# Changing a nanobody against a YraN family protein from Levyella

Target: MSTTLQGRNAEQAVAALYQEHGYQILEHNFRSRHGEIDIIAARGQTLHFIEVKARTNKRYAYPQEAVCAWKRRRLSLTALYYLVRHPYLPYAVYLFDVAEVYLQQRRIRVLQNAFPMESSRWMS

Starting nanobody, numbered sequentially along the chain: EVQLVESGGGLVQAGGSLRLSCAASGSIHSDFLQRWYRQAPGKQRELVASILLEKVKYYVDSVKGRFTISRDNAENTLYLQMNSLKPEDTAVYYCWDVNPSRSRKSYWGQGTQVTVSS

Predicted structure:
């Protein structure tokens, strides 16, 4: 199995989990010139930009710091471009989530609001 | 808590100009993405202009070339310069901003009336 196939299966599982919890999936793999967001989902007044991490680790918990500063910057820019392109969204709160998929255990761990949007002043 | 206050609206004759301002009170407002919207009587609120990261500006076609969105970093104030005003520009104008804090909330101003007479 390729890493790309495992990644697509992990994204589908996370999307299904969010849908089970009442979220509407708005986008898969939203791309900008600055990066990609794996899933964009919404519930109520809150919009979630979701990073999916596929894991095969049987003995270790996924560290919370796995989304490095460079990735956070690219996710932040891509999210802003999503907002630019969708000026009539009804959502008032915008959060970044990390979903860890443990493929062998068929478990998903979600950390909602995992990091803040990166300031543009620090991206140069 | 961020509160946005618009000013600079009023009555103006067609062909005239106005400059709208949007100042934040309380906490410092975001410079990530800021917008002006407007709502004419009996109509839905519509986008007028956006400014991304203090630099990249977007306009709806109906105002392009007549309106300019800008920001004064020293005064932490968002502006909309409106030139060559037409009666169809008559509306309540609202600023919109997204807070850079961890909650990342969006905020709306209370609006300022612009009336363009023929």
């Amino acid at each position: 199995m390729s890493t790309t196939l495992q990644g697509r299966n992990a994204e589908q599982a996370v999307a299904a989990l969010y849908q089970e919890h009442g979220y509407q999936i708005l986008e898969h793999n939203f791309r900008s010139r600055h990066g990609e967001i794996d899933i964009i989902a919404a519930r109520g007044q809150t919009l979630h930009f979701i990073e999916v991490k596929a894991r095969t680790n049987k003995r270790y918990a996924y560290p919370q710091e796995a989304v490095c500063a460079w990735k956070r910057r690219r996710l932040s820019l891509t999210a802003l471009y999503y907002l630019v392109r969708h000026p009539y969204l009804p959502y008032a709160v915008y959060l970044f989530d990390v979903a860890e998929v443990y493929l062998q255990q068929r478990r998903i761990r979600v950390l909602q609001n995992a990091f803040p949007m990166e300031s543009s002043r620090w991206m140069s | 808590e961020v509160q946005l206050v618009e000013s600079g609206g009023g009555l103006v004759q067609a062909g005239g100009s106005l400059r709208l301002s949007c100042a934040a009170s309380g906490s410092i407002h975001s410079d990530f993405l800021q917008r002006w919207y407007r709502q004419a009587p009996g109509k839905q609120r519509e986008l007028v202009a956006s400014i991304l990261l203090e630099k990249v500006k977007y306009y709806v076609d109906s105002v392009k070339g007549r309106f300019t969105i800008s920001r004064d970093n020293a005064e932490n104030t968002l502006y909309l310069q409106m030139n060559s005003l037409k009666p169809e520009d008559t509306a309540v104008y609202y600023c919109w901003d997204v807070n850079p804090s961890r909650s990342r909330k969006s905020y709306w101003g209370q609006g300022t009336q612009v009336t363009v007479s023929s």

The structures and all effects on binding are computed predictions, not measurements.

## L52G

Problem: The starting binder is the initial reference. Its Leu52, in CDR2, rests against target helix residues Leu80 and Val84. Is L52G predicted to hold the target more firmly?

Solution: No, much less firmly. No reliable pose emerges, probably because glycine has no side chain to cover this hydrophobic patch.

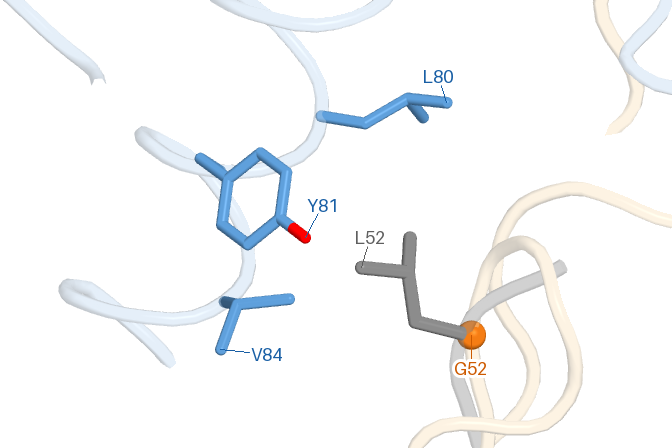
L52G overlaid on the reference pose near target Leu80, Tyr81 and Val84, with the old side chain gray, the new residue orange and the target blue. Here and below, any dashes link polar atoms that lie close in one sampled model; the text counts only contacts that most of the models share.

## L33F

Problem: Binder Leu33, in CDR1, touches target Leu83 and Val84. Should the L33F variant bind worse than the reference?

Solution: Yes, it is predicted to bind far worse, and its placement is uncertain. A rigid ring may be too bulky here.

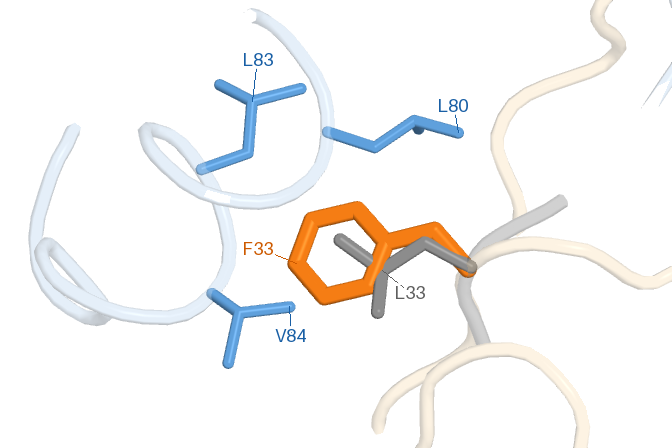
L33F beside target Leu80, Leu83 and Val84.

## D31Y, L33F and S106R

Problem: Binder Asp31, in CDR1, grazes target Ser120 and Arg121, while Leu33 meets target Leu83 and Val84. In CDR3, Ser106 hydrogen-bonds to the target's Ala92 backbone and touches its Tyr94. Do D31Y, L33F and S106R improve predicted recognition?

Solution: No, predicted recognition worsens sharply, with no dependable pose. L33F does that alone, so little can be learned about the other two changes.

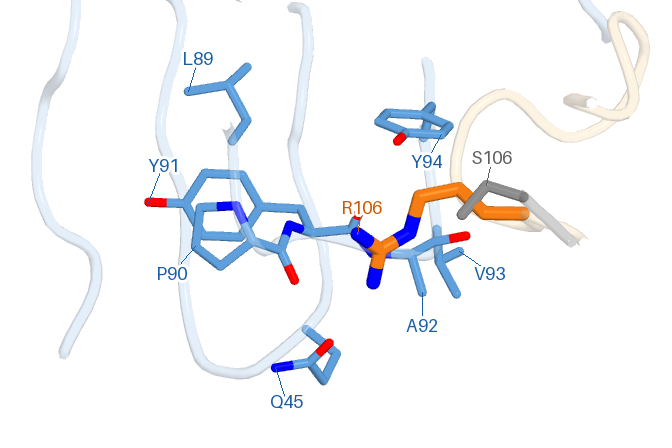
S106R overlaid on the reference pose near target Tyr91, Ala92 and Tyr94.

## L33G, L53R and R102N

Problem: Binder Leu33 contacts target Leu83 and Val84, and CDR2's Leu53 contacts target Leu80 and Ser120. CDR3's Arg102 hydrogen-bonds to the target backbone at Asn113 and Ala114. Do L33G, L53R and R102N help or hurt?

Solution: They hurt predicted binding badly, leaving the pose unresolved. Losing two hydrophobic side chains could explain this, but no change is isolated.

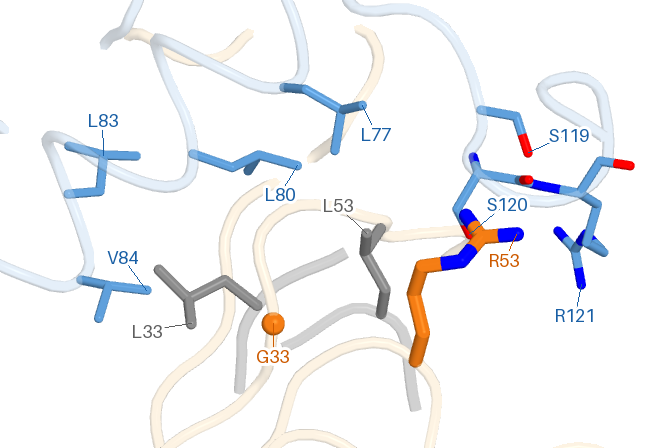
L53R and L33G overlaid on the reference pose near target Leu80, Leu83, Val84 and Ser120.

## D31R

Problem: Binder Asp31 only brushes target Ser120 and Arg121. Would D31R leave the target more firmly bound?

Solution: No, the predicted hold is far weaker, with no trustworthy pose. A positive charge near target Arg121 may be repelled.

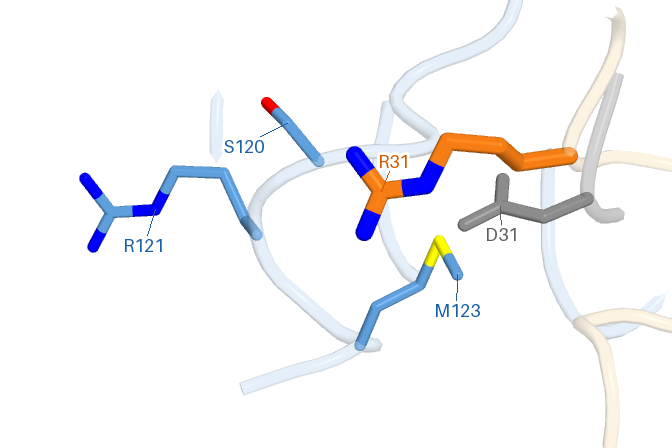
D31R near target Ser120, Arg121 and Met123.

## F32S, L53F and R102A

Problem: Binder Phe32, in CDR1, lies against target Leu80, Met117, Glu118 and Ser119. Leu53 touches target Leu80 and Ser120, and Arg102 bonds to the target's Asn113 and Ala114 backbone. Should F32S, L53F and R102A make binding worse?

Solution: Yes, far worse by prediction, and the binder cannot be reliably placed. Removing the well-embedded Phe32 ring is a plausible cause, though either other change could contribute.

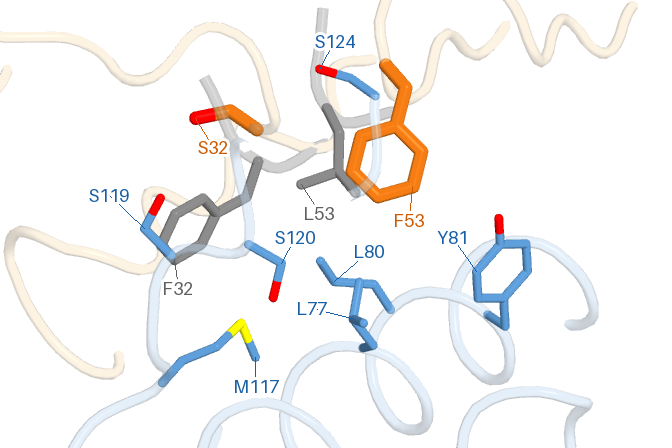
L53F and F32S near target Leu80, Met117, Ser119 and Ser120.

## L52V

Problem: Binder Leu52 sits on target Leu80 and Val84. Does L52V improve predicted recognition?

Solution: Yes, predicted recognition improves, and this variant becomes the reference. Val52 keeps both contacts, and binder Leu33 now reaches target Leu80. Valine probably lets the binder settle closer while supplying the hydrophobic surface that glycine lacks.

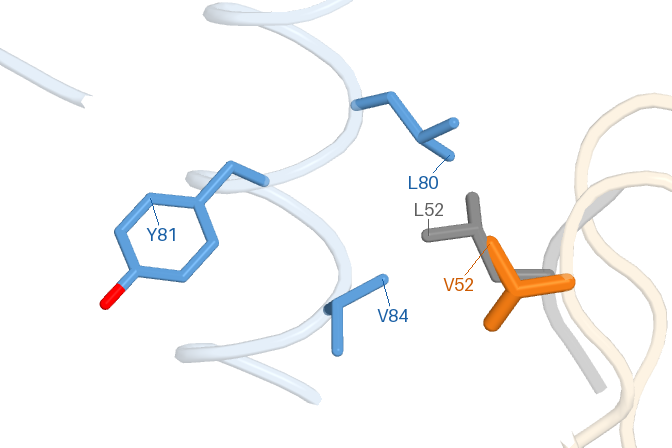
L52V beside target Leu80, Tyr81 and Val84.

## S106Y

Problem: Binder Ser106 pairs backbone to backbone with target Ala92 and touches target Tyr94. Does S106Y help or hurt?

Solution: It hurts predicted binding greatly, and no clear pose remains. CDR3, as currently arranged, may lack room for the ring.

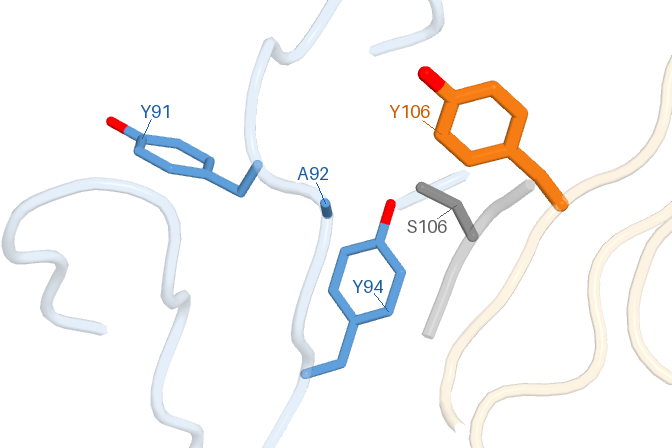
S106Y near target Tyr91, Ala92 and Tyr94.

## P100F

Problem: Binder Pro100, in CDR3, makes no consistent contact with the target. Is P100F expected to give a firmer hold?

Solution: Yes, the predicted hold is firmer, and P100F joins L52V in the reference. Phe100 reaches target Leu83, Tyr94 and Met117. Covering this hydrophobic cluster apparently outweighs binder Leu33 and Val52 losing touch with target Leu80.

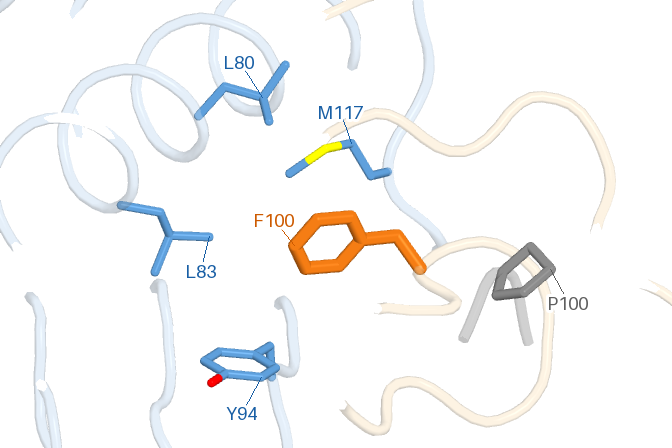
P100F near target Leu83, Tyr94 and Met117, with the previous binder overlaid on the new pose.

## V98L, K105S and S106Y

Problem: In CDR3, binder Val98 touches target Tyr94, Lys105 skims target Ala92 and Val93, and Ser106 bonds to target Ala92 and touches Tyr94. Should V98L, K105S and S106Y bind worse than the reference?

Solution: No, this variant is predicted to bind better, and all three changes enter the reference. Leu98 spans target Leu83, Tyr94 and Met117. Ser105 takes over the backbone pairing with target Ala92, touches Val93 and Tyr94, and hydrogen-bonds to the Tyr94 backbone. Tyr106 lies against target Tyr91, Ala92 and Tyr94 and bonds to the Tyr91 backbone.

Binder Leu33 and Val52 regain target Leu80, while Phe100 gives up target Leu83 and Tyr94, and Arg104 loses its backbone pairing with the latter. CDR3 seems to slide along the target, which may explain why it now accommodates Tyr106. No single change can claim the gain.

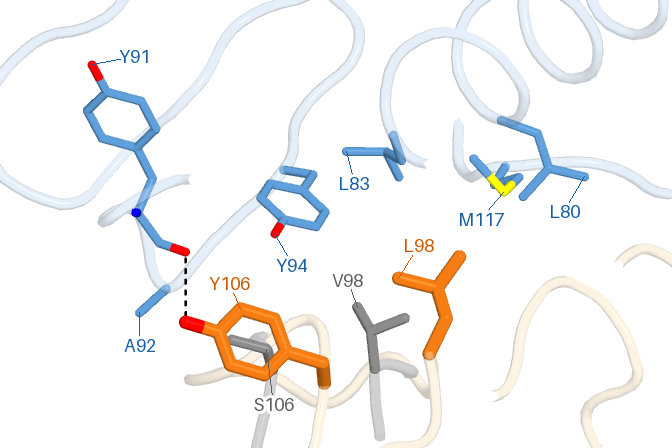
S106Y and V98L near target Leu83, Tyr91, Ala92, Tyr94 and Met117.

## F32L, R35Y and Y106L

Problem: Binder Phe32 contacts target Leu80 and Met117 through Ser119. CDR1's Arg35 bonds to the target's Leu83 backbone and touches its Pro87. Tyr106 covers target Tyr91, Ala92 and Tyr94. Do F32L, R35Y and Y106L improve predicted recognition?

Solution: No, predicted recognition falls steeply and the pose becomes unreliable. Two rings and a hydrogen-bonding arginine are replaced together, so the cause stays open.

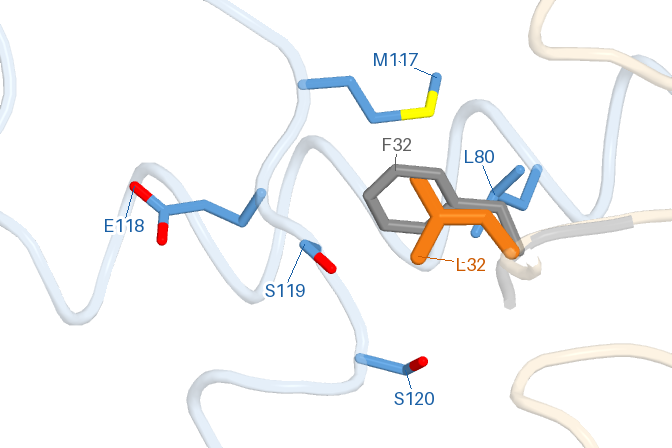
F32L near target Leu80, Met117, Glu118 and Ser119.

## Y106S

Problem: Binder Tyr106 bonds to the target's Tyr91 backbone and rests on its Tyr91, Ala92 and Tyr94. Does Y106S help or hurt?

Solution: It hurts predicted binding substantially. Ser106 makes only a backbone pairing with target Ala92. Binder Arg104 pairs with target Tyr94 again, while Leu98 loses target Leu83 and Leu33 loses target Val84. The ring apparently stabilizes the rearranged CDR3, so its value depends on its neighbors.

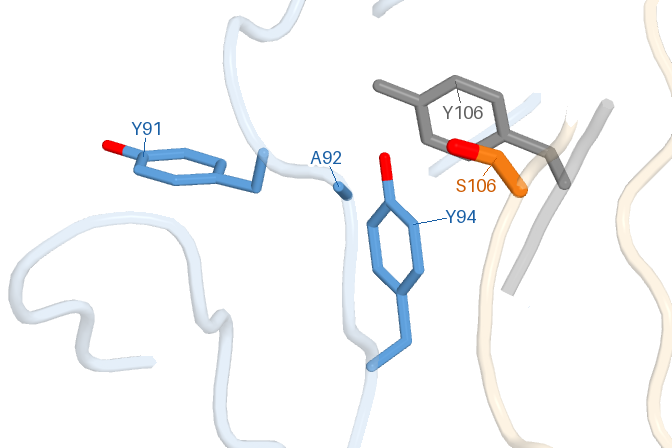
Y106S beside target Tyr91, Ala92 and Tyr94.

## L53A, V56I and Y106H

Problem: Binder Leu53 touches target Leu80, CDR2's Val56 grazes target Tyr81, and Tyr106 covers target Tyr91, Ala92 and Tyr94. Would L53A, V56I and Y106H hold the target more firmly?

Solution: No, much less firmly by prediction. Neither Ala53 nor Ile56 keeps a stable contact. His106 touches target Ala92 and hydrogen-bonds to Tyr94 but leaves Tyr91. Reduced hydrophobic coverage at both sites may contribute.

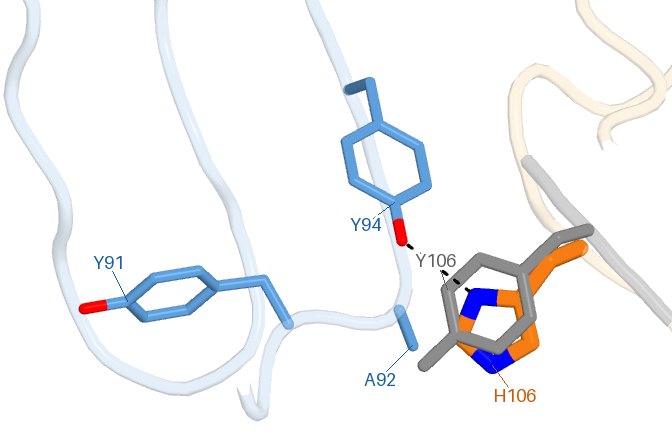
Y106H beside target Tyr91, Ala92 and Tyr94.

## R104K

Problem: Binder Arg104, in CDR3, now makes only glancing contact with target Ala92 and Val93. Should the R104K variant bind worse?

Solution: No, predicted binding is about the same, and the reference stays. Lys104 keeps the charge and is equally peripheral, which probably explains the tolerance.

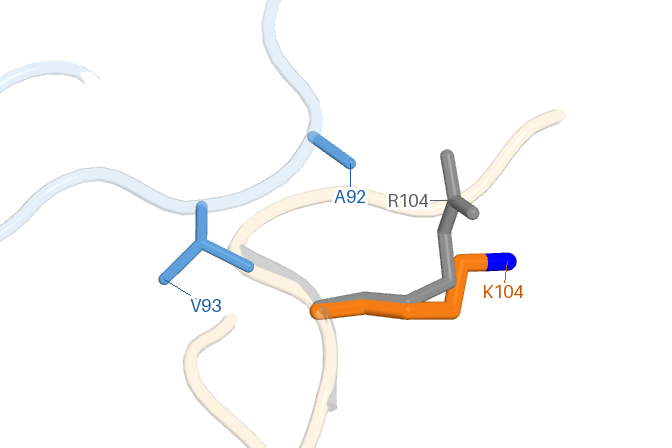
R104K near target Ala92 and Val93.

## Y106F

Problem: Binder Tyr106 combines contacts to target Tyr91, Ala92 and Tyr94 with a hydrogen bond to the Tyr91 backbone. Does Y106F improve predicted recognition?

Solution: No, predicted recognition is essentially unaffected, so the reference keeps tyrosine. Phe106 touches the same residues without the hydrogen bond, suggesting that the ring matters more than the hydroxyl. Elsewhere, binder Asp31 gains a salt bridge to target Arg121, and Leu33 loses target Leu83.

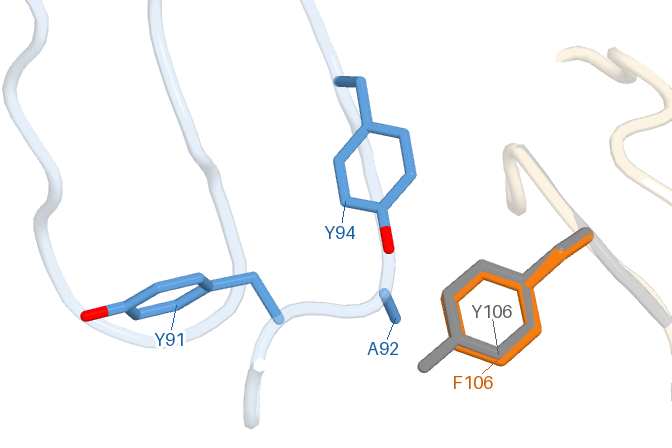
Y106F beside target Tyr91, Ala92 and Tyr94.

## R35A, L98K and Y106F

Problem: Binder Arg35 engages the target's Leu83 backbone and Pro87. Leu98 contacts target Leu83, Tyr94 and Met117, and Tyr106 contacts target Tyr91, Ala92 and Tyr94. Do R35A, L98K and Y106F help or hurt?

Solution: They hurt predicted binding severely, and the binder shifts position. Ala35 has no lasting contact, Lys98 retains only target Tyr94, and Phe106 moves to target Tyr88. Since Y106F alone is tolerated, the likelier causes are losing Arg35, putting a charge in the hydrophobic cluster, or both.

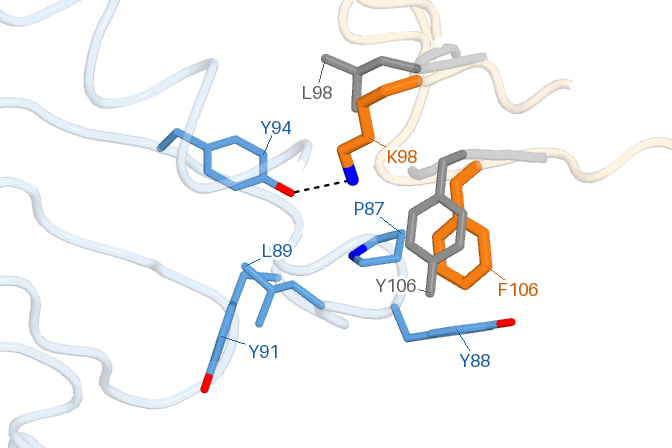
L98K and Y106F near target Tyr88, Tyr91 and Tyr94, with the reference overlaid on the new pose.

## L98M, S105I and Y106H

Problem: Binder Leu98 meets target Leu83, Tyr94 and Met117. Ser105 bonds to the target's Ala92 and Tyr94 backbone, and Tyr106 lies on its Tyr91, Ala92 and Tyr94. Would L98M, S105I and Y106H give a firmer hold?

Solution: No, the predicted hold is far weaker. Met98 misses target Met117, and Ile105 touches only target Val93, losing the hydrogen bonds. His106 bonds to target Tyr91 and Tyr94 but nestles only against Ala92. The weaker fit may reflect any or all of these losses.

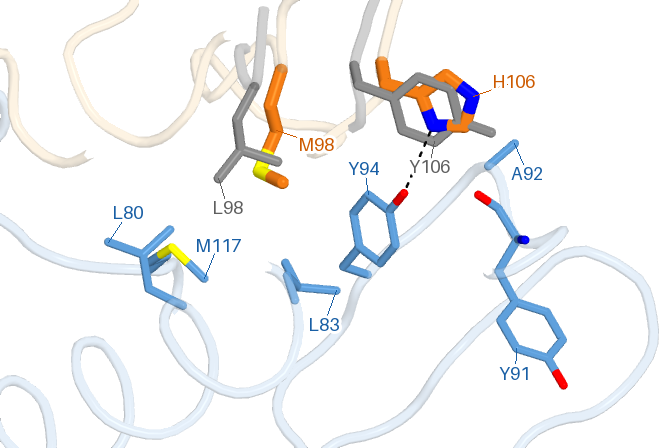
Y106H and L98M near target Leu83, Tyr91, Ala92, Tyr94 and Met117.

## The resulting design

The best design carries L52V, V98L, P100F, K105S and S106Y. It is predicted to bind far better than the starting nanobody, with a confidently modelled interface.

Final sequence: EVQLVESGGGLVQAGGSLRLSCAASGSIHSDFLQRWYRQAPGKQRELVASIVLEKVKYYVDSVKGRFTISRDNAENTLYLQMNSLKPEDTAVYYCWDLNFSRSRSYYWGQGTQVTVSS

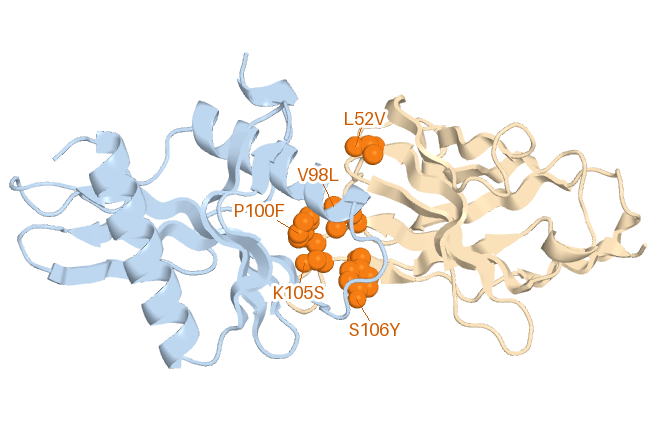
The whole final complex, with the target pale blue, the binder pale orange and the changed side chains as orange spheres.

## What this target wants from a binder

The predictions favor close-fitting hydrophobic side chains on the target helix at Leu80, Tyr81, Leu83 and Val84. Binder Phe32, Leu33, Val52, Leu53 and Tyr58 supply them, with valine preferred to leucine at 52. Binder Arg35 and framework residues Tyr37 and Leu47 add backbone hydrogen bonds and contacts around target Pro87 and Tyr88, though none is tested alone.

In CDR3, they favor Leu98 and Phe100 over the cluster of target Leu83, Tyr94 and Met117, a small polar Ser105 along the target backbone, and tyrosine or phenylalanine at 106. These work as a set, since Tyr106 is favored only in the rearranged loop. Binder position 104 then accepts arginine or lysine.

In the binder, the predictions argue against arginine at 31, phenylalanine at 33, glycine at 52, and serine at 106 once CDR3 has rearranged. Shrinking residues 32, 35 or 53, a charge at 98, isoleucine at 105 and histidine at 106 also look unfavorable, but that evidence comes only from combined changes.